Target: Hedgehog/Intein (Hint) domain-containing protein from Alphaproteobacteria, possibly a single domain of the full protein.

Target sequence: MALIERTKIAFAKYRDSHQPDQAMNPGARRYSGDVDQMSSEDGLMCWVDGPVESIGSEPATKPLIPETPERRRLWVVTREHVLHALEVCDFGSQREAGAAKHSNLTGGGRAFVGGELVFLNEATIGITGSSGRYRLRNREEMAAIERAFIESGYNVWSMGYNQDVNRPNVFGLSDPEWVSS

Starting minibinder sequence: MIEKLSETGKNAAKFIQQIVKKYSNLSKEEKIEKIKEYAIRYYDYEDPDWKAAEEAVMNEVKD

Structure prediction before any mutation:
Amino acid sequence: MALIERTKIAFAKYRDSHQPDQAMNPGARRYSGDVDQMSSEDGLMCWVDGPVESIGSEPATKPLIPETPERRRLWVVTREHVLHALEVCDFGSQREAGAAKHSNLTGGGRAFVGGELVFLNEATIGITGSSGRYRLRNREEMAAIERAFIESGYNVWSMGYNQDVNRPNVFGLSDPEWVSS
Amino acid sequence: MIEKLSETGKNAAKFIQQIVKKYSNLSKEEKIEKIKEYAIRYYDYEDPDWKAAEEAVMNEVKD
Repeated sequence: MALIERTKIAFAKYRDSHQPDQAMNPGARRYSGDVDQMSSEDGLMCWVDGPVESIGSEPATKPLIPETPERRRLWVVTREHVLHALEVCDFGSQREAGAAKHSNLTGGGRAFVGGELVFLNEATIGITGSSGRYRLRNREEMAAIERAFIESGYNVWSMGYNQDVNRPNVFGLSDPEWVSS
Repeated sequence: MIEKLSETGKNAAKFIQQIVKKYSNLSKEEKIEKIKEYAIRYYDYEDPDWKAAEEAVMNEVKD
């Protein structure tokens, strides 16, 4: 089964279990242009693209995921798609925020959840469930999103959910955890 | 001061404390800038619980 089809199936299961989707968080800081819709020409991609599953670096080696946003992608799960795009990009640099926001992927529309990802190699990603605009709300939702990425064919290093602060962990403040087993 | 925060404020304070610990080698002003970066990216920046938590945590940080 192709990675695109696996991703479609995996996230359909996620959506079915996590109805309803959310409006953009009204408490998020607003910028001029923060709901302008990215296009494919701007770098918006549907479905999480990935390399052939069989290849890559040693999965047991804990990655050093950069603190800086240069390779960091935003992702959102909408009703129809899993969308992602580089945070640092020409689209974002031309707007007040200086970077893309999760709401630029959705055009300010609804989504189930958003987060961040880094492609570590062709088959391995690092993820967070962190978005101020489309918040992941508990550990169970984090586990479900981790499972959806795994079922779509990726090896996953996850920042996870921090029960002590009741929020997803973020890149740079703690170590990622291997969750593909 | 942290003990007087709401539950949401206490959770925000713990998150801010992670940032302060990570950047312990930076000046107080630089720490405040890091906290702002994380708030803008990951939190409700205008949330009164966040603002109260930031004030409470930073009142305990040496100049």

All structures and outcomes here are model predictions, and none comes from an experiment.

## Round 1: D44R

D44R is predicted to weaken binding greatly, so the starting design remains the reference, the best design so far. D44 sits in a binder loop, where it hydrogen-bonds to target N25 and forms a salt bridge with target R135. The arginine variant cannot be placed reliably on the target. A long, positive side chain probably fits poorly where a short acid pairs with R135.

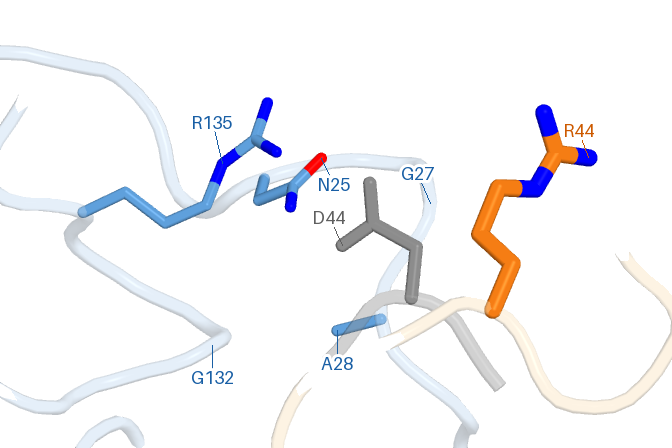
D44R near target N25, G27 and R135, with the old side chain in gray, the new one in orange and target residues in blue. Throughout, dashed lines are the polar contacts of just the one model drawn; a bond that most other predictions lack is treated as absent in the text.

## Round 2: Y42E

The Y42E variant's predicted affinity is lower than that of the reference, and the replacement is dropped. Y42, in binder helix 2, hydrogen-bonds to target E116 and rests against E116, S130 and V170, while its backbone bonds to target R167. With glutamate, the binding mode becomes uncertain. The likely costs are the lost ring surface and a negative charge brought close to E116.

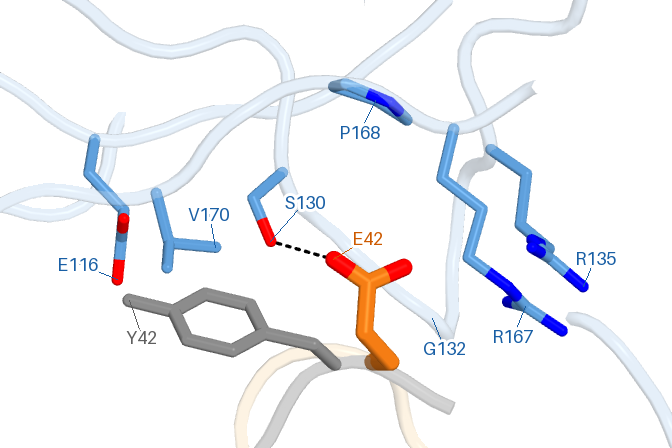
Y42E with target E116, S130, R167 and V170.

## Round 3: Y42F

If Y42F is built into the binder, the target is expected to find it a looser partner. The reference keeps its tyrosine. Phenylalanine preserves the ring and removes only the hydroxyl, yet it too yields no dependable model of the complex. This suggests that the hydrogen bond to target E116 matters and that aromatic bulk alone is insufficient.

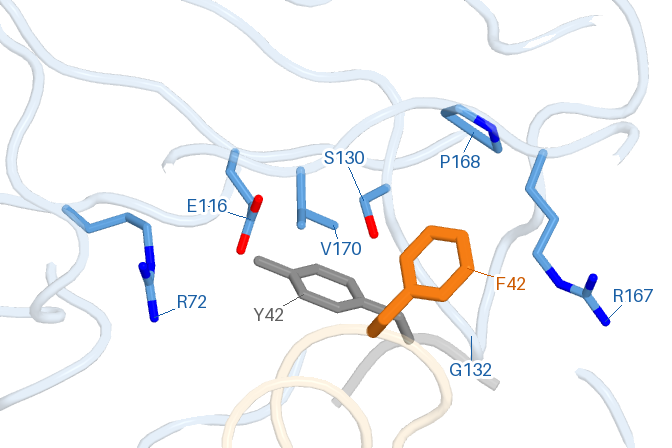
Y42F with target R72, E116, S130 and V170.

## Round 4: Q18M

With Q18M installed, the design is predicted to be a superior binder, and it becomes the reference. Q18, in binder helix 1, only grazes target N162, V165, N169 and L173. M18 settles against L173, and binder F15 gains a contact with target R167. A flexible, nonpolar side chain plausibly suits L173 better than an amide does, extending the hydrophobic contact that binder F15, I19 and Y38 already make there.

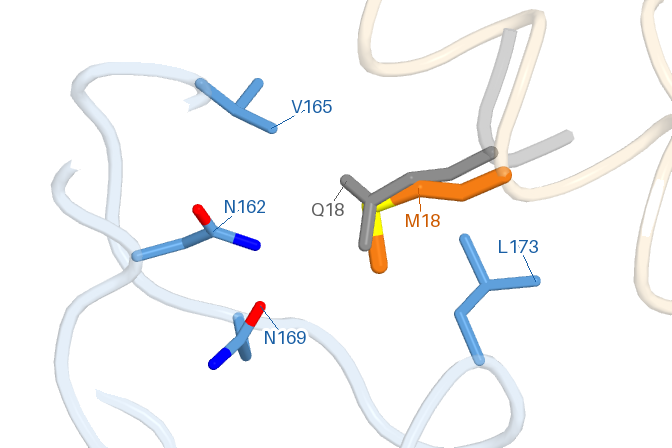
Q18M with target N162, V165, N169 and L173.

## Round 5: N11F+D49E

With N11F+D49E, the binder may well hold the target more avidly, according to the prediction, and both replacements are carried forward. In binder helix 1, N11 touches target V165, whereas F11 lies across D164, V165 and N166. Binder K14 loses its hydrogen bond to the D164 backbone. Position 49, in helix 3, makes no lasting target contact as either acid. The ring's broader coverage of the target loop is a plausible explanation, but neither replacement is tested alone, so the credit cannot be assigned.

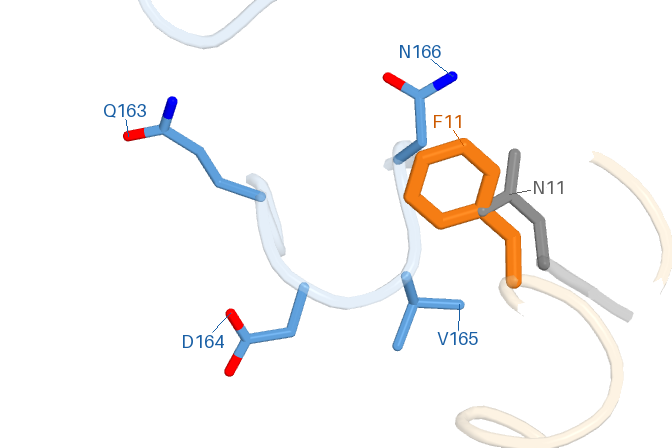
N11F with target Q163, D164, V165 and N166.

## Round 6: N59A

N59A seems about neutral for predicted binding, and the reference stays as it is. This position in binder helix 3 has no persistent contact with the target before or after the change. Alanine generally favors a helix, but any such benefit does not show here.

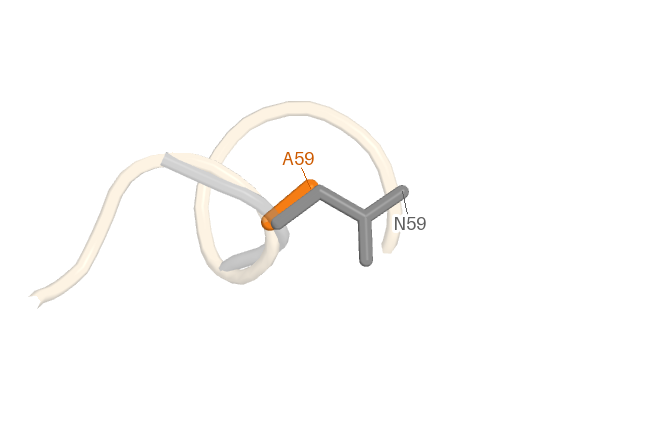
N59A, with no target residue close enough to be drawn.

## Round 7: I19T+Y38L

I19T+Y38L sharply weakens predicted binding and is discarded. I19 in binder helix 1 contacts target L173, and Y38 in helix 2 covers both V170 and L173. The variant has no well-defined placement on the target. Threonine is smaller and more polar than isoleucine, and leucine lacks tyrosine's broad ring, so the pair probably thins the cover over this hydrophobic patch. Either replacement, or both, could be responsible.

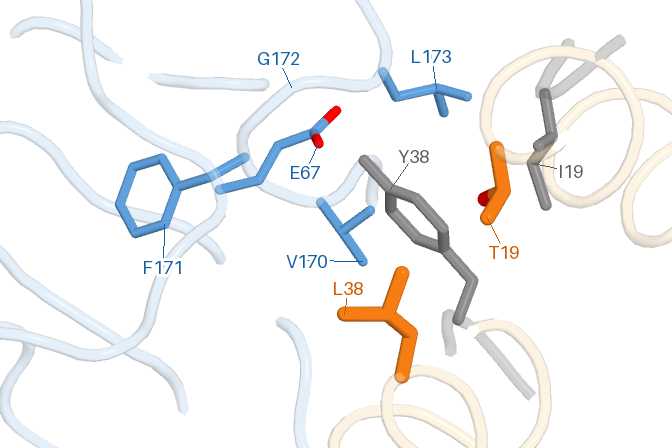
I19T+Y38L with target E67, V170, F171 and L173.

## Round 8: K14E+R41Q

The computed affinity of K14E+R41Q is far below that of the reference, so neither replacement is kept. K14, in binder helix 1, now only brushes target D164 and V165. R41, in helix 2, forms salt bridges with target E87 and E116, despite the like charge of target R72 nearby. The variant's position on the target is unresolved. Glutamine cannot form those salt bridges, and E14 may put an acid near D164, but this round cannot separate the two effects.

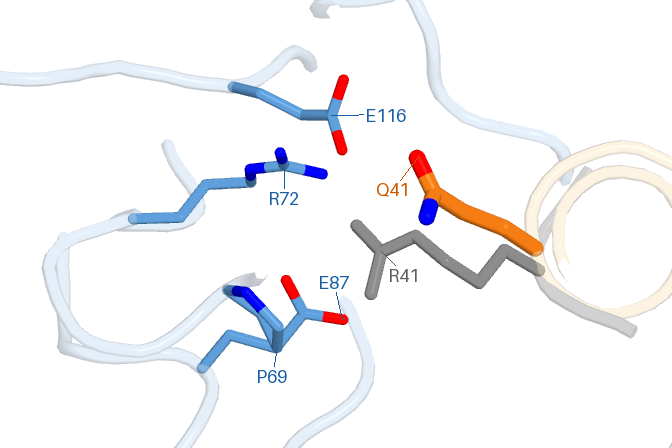
R41Q, with the variant laid onto the earlier design's pose, near target R72, E87 and E116.

## Round 9: R41F+Y42Q

Given R41F+Y42Q, the target is predicted to find the binder a much looser partner, and the reference stands. These helix 2 neighbors both engage target E116. R41 also pairs with target E87, while Y42 in this reference hydrogen-bonds to target R72 and the two-sided grip is completed by its contacts with target V170 and R167. No trustworthy complex emerges for the variant. Removing both the charge and the phenol ring probably dismantles this cluster, though the share of each is unknown.

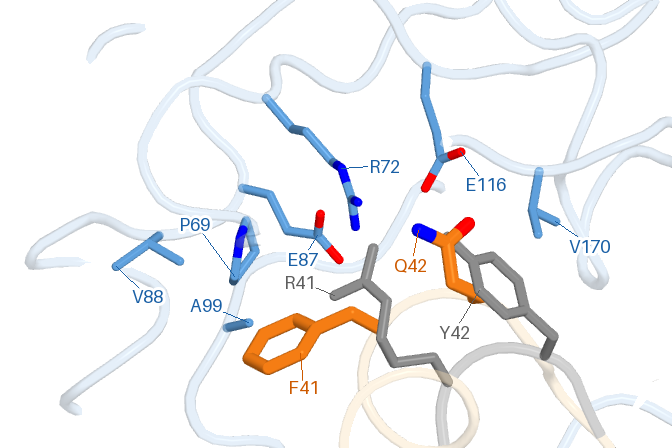
R41F+Y42Q with target R72, E87, E116 and V170.

## Round 10: Y45W

With Y45W in place, the design is modelled as a roughly equivalent binder, and the replacement is not adopted. Both rings at this binder loop position lie against target R29. Aromatic faces pair well with arginine, and the larger indole apparently adds little to what tyrosine supplies.

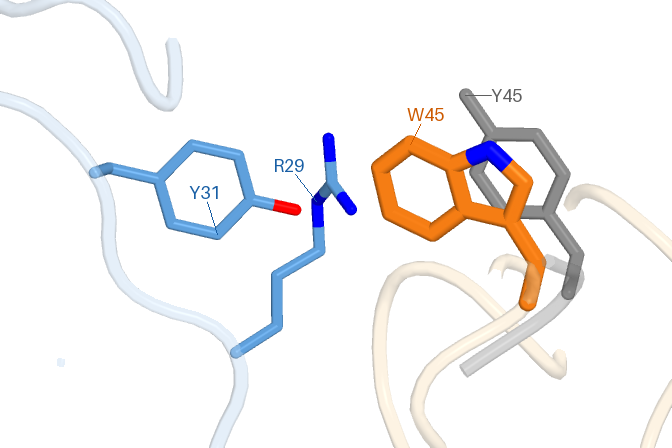
Y45W with target R29 and Y31.

## Round 11: R41H

With R41H, the binder is expected to grip the target far less avidly, so R41 stays. The salt bridges to target E87 and E116 give way to a glancing contact with E87. Binder F15 also loses its contact with target R167, and binder D44 loses a salt bridge it makes to target R29 in this reference. Histidine is shorter and mostly neutral. Together with the glutamine and phenylalanine variants, this single replacement suggests that the site needs arginine's reach and positive charge.

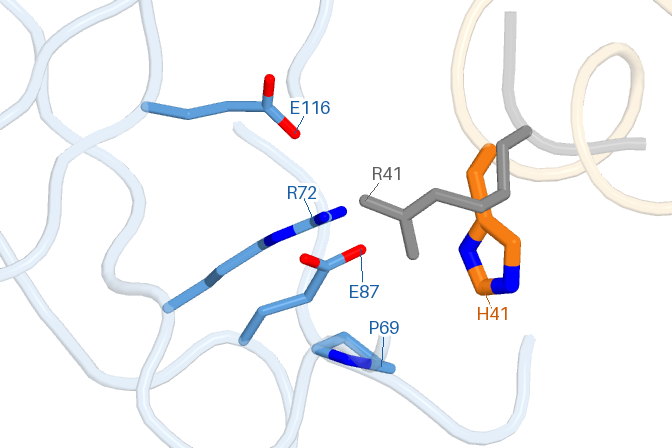
R41H with target R72, E87 and E116.

## Round 12: K31L

K31L appears favorable to predicted binding and enters the reference. Neither side chain at this position in binder helix 2 holds a contact with the target, but the interface shifts elsewhere. Binder I40 gains contact with target R29, and binder D44 gains a hydrogen bond to target N25 and a contact with G27. Meanwhile, D44 loses its salt bridge to R29, and binder Y42 loses its hydrogen bonds to target R72 and R167. These mixed changes do not clearly explain the gain. Leucine may act indirectly by steadying the binder's fold.

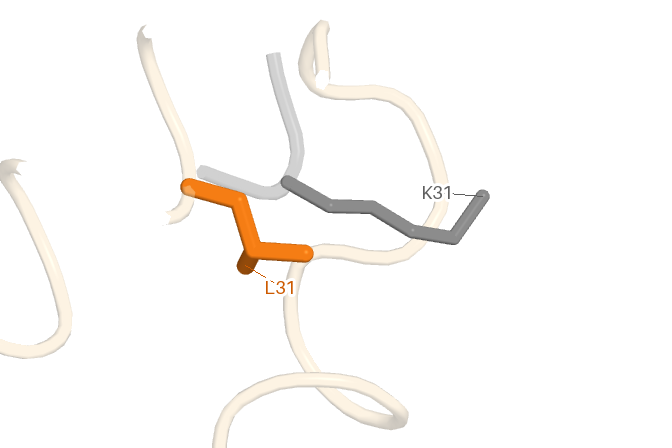
K31L, with no target residue close enough to be drawn.

## Round 13: D44E

D44E greatly weakens binding in the prediction and is set aside. In the binder loop, D44 engages target N25, G27 and R135. E44 instead touches target A28 and G132, makes a backbone-to-backbone hydrogen bond with R29, and forms salt bridges with K101 and R133. The charge is preserved, but the partners all change, and the new ones evidently do not compensate. Alongside D44R, this suggests that the site needs a side chain that is short as well as acidic.

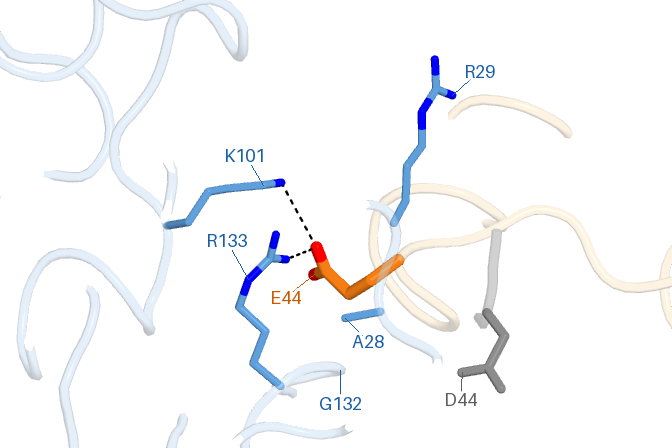
D44E, with the old binder laid onto the new pose, near target A28, R29, K101, G132 and R133.

## Round 14: W50E

The W50E variant's modelled affinity is much lower than that of the reference, and W50 is retained. This tryptophan in binder helix 3 has no sustained target contact, and E50 only skims target R167. The contacts therefore do not account for the loss. Tryptophan may support the binder's own packing, which a charged side chain would disturb.

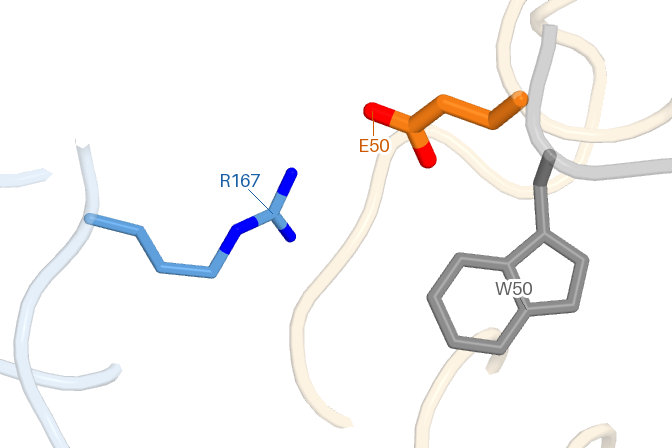
W50E with target R167.

## Round 15: E29K+W50E

If E29K+W50E is introduced, the binder is predicted to be a far looser partner for the target, and the reference is unchanged. Binder position 29, in helix 2, stays clear of the target with either charge. E50 now forms a salt bridge with target R167, but binder M18 loses target L173, and binder D44 loses target N25 and R135. The new ion pair apparently cannot make up for this wider disruption. W50E alone already causes a large predicted loss, so the effect of E29K remains unclear.

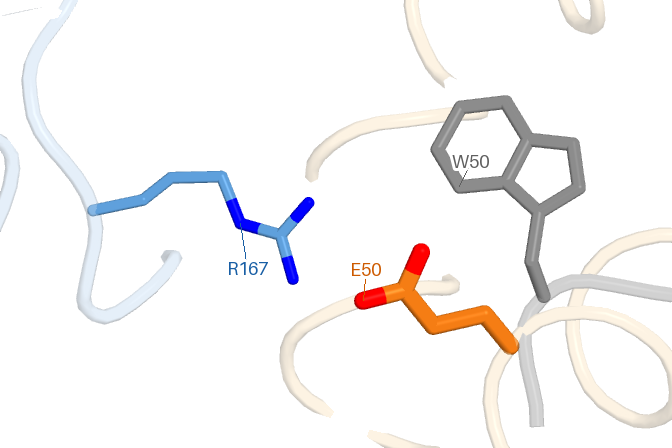
W50E with target R167.

## What this target favors

The best design carries N11F+Q18M+K31L+D49E. Its predicted binding is far better than that of the starting design, and its interface is modelled with confidence.

Final sequence: MIEKLSETGKFAAKFIQMIVKKYSNLSKEELIEKIKEYAIRYYDYEDPEWKAAEEAVMNEVKD

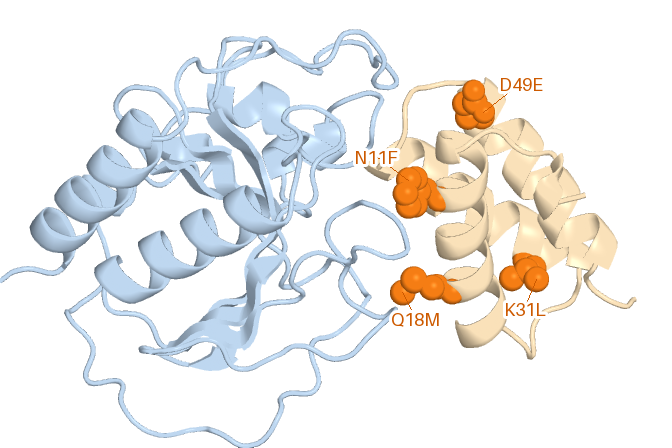
The whole final complex, with the target in pale blue, the binder in pale orange and side chains that differ from the start as orange spheres.

The predictions favor a broad nonpolar surface over the target loop containing V165, V170 and L173. Binder F15, M18 and Y38 provide it, and F11, adopted together with D49E, extends it to target D164 and N166. At its edge, binder K22 and Y23 make polar contacts with target E67, though neither is varied here.

The polar positions look exacting. The predictions favor arginine at binder position 41 to pair with target E87 and E116, tyrosine at 42 to supply both a ring and a hydrogen bond to E116, and aspartate at 44 to meet target N25 and R135. Position 45 accepts tyrosine or tryptophan against target R29. Away from the interface, leucine is preferred to lysine at 31 and tryptophan to glutamate at 50, possibly for the sake of the fold.

The predictions disfavor removing the charge at 41, losing the hydroxyl at 42, lengthening or reversing the acid at 44, and shrinking 19 and 38 together. Even conservative replacements can be costly at 42 and 44, and a new salt bridge is no sign of progress when established contacts are lost with it.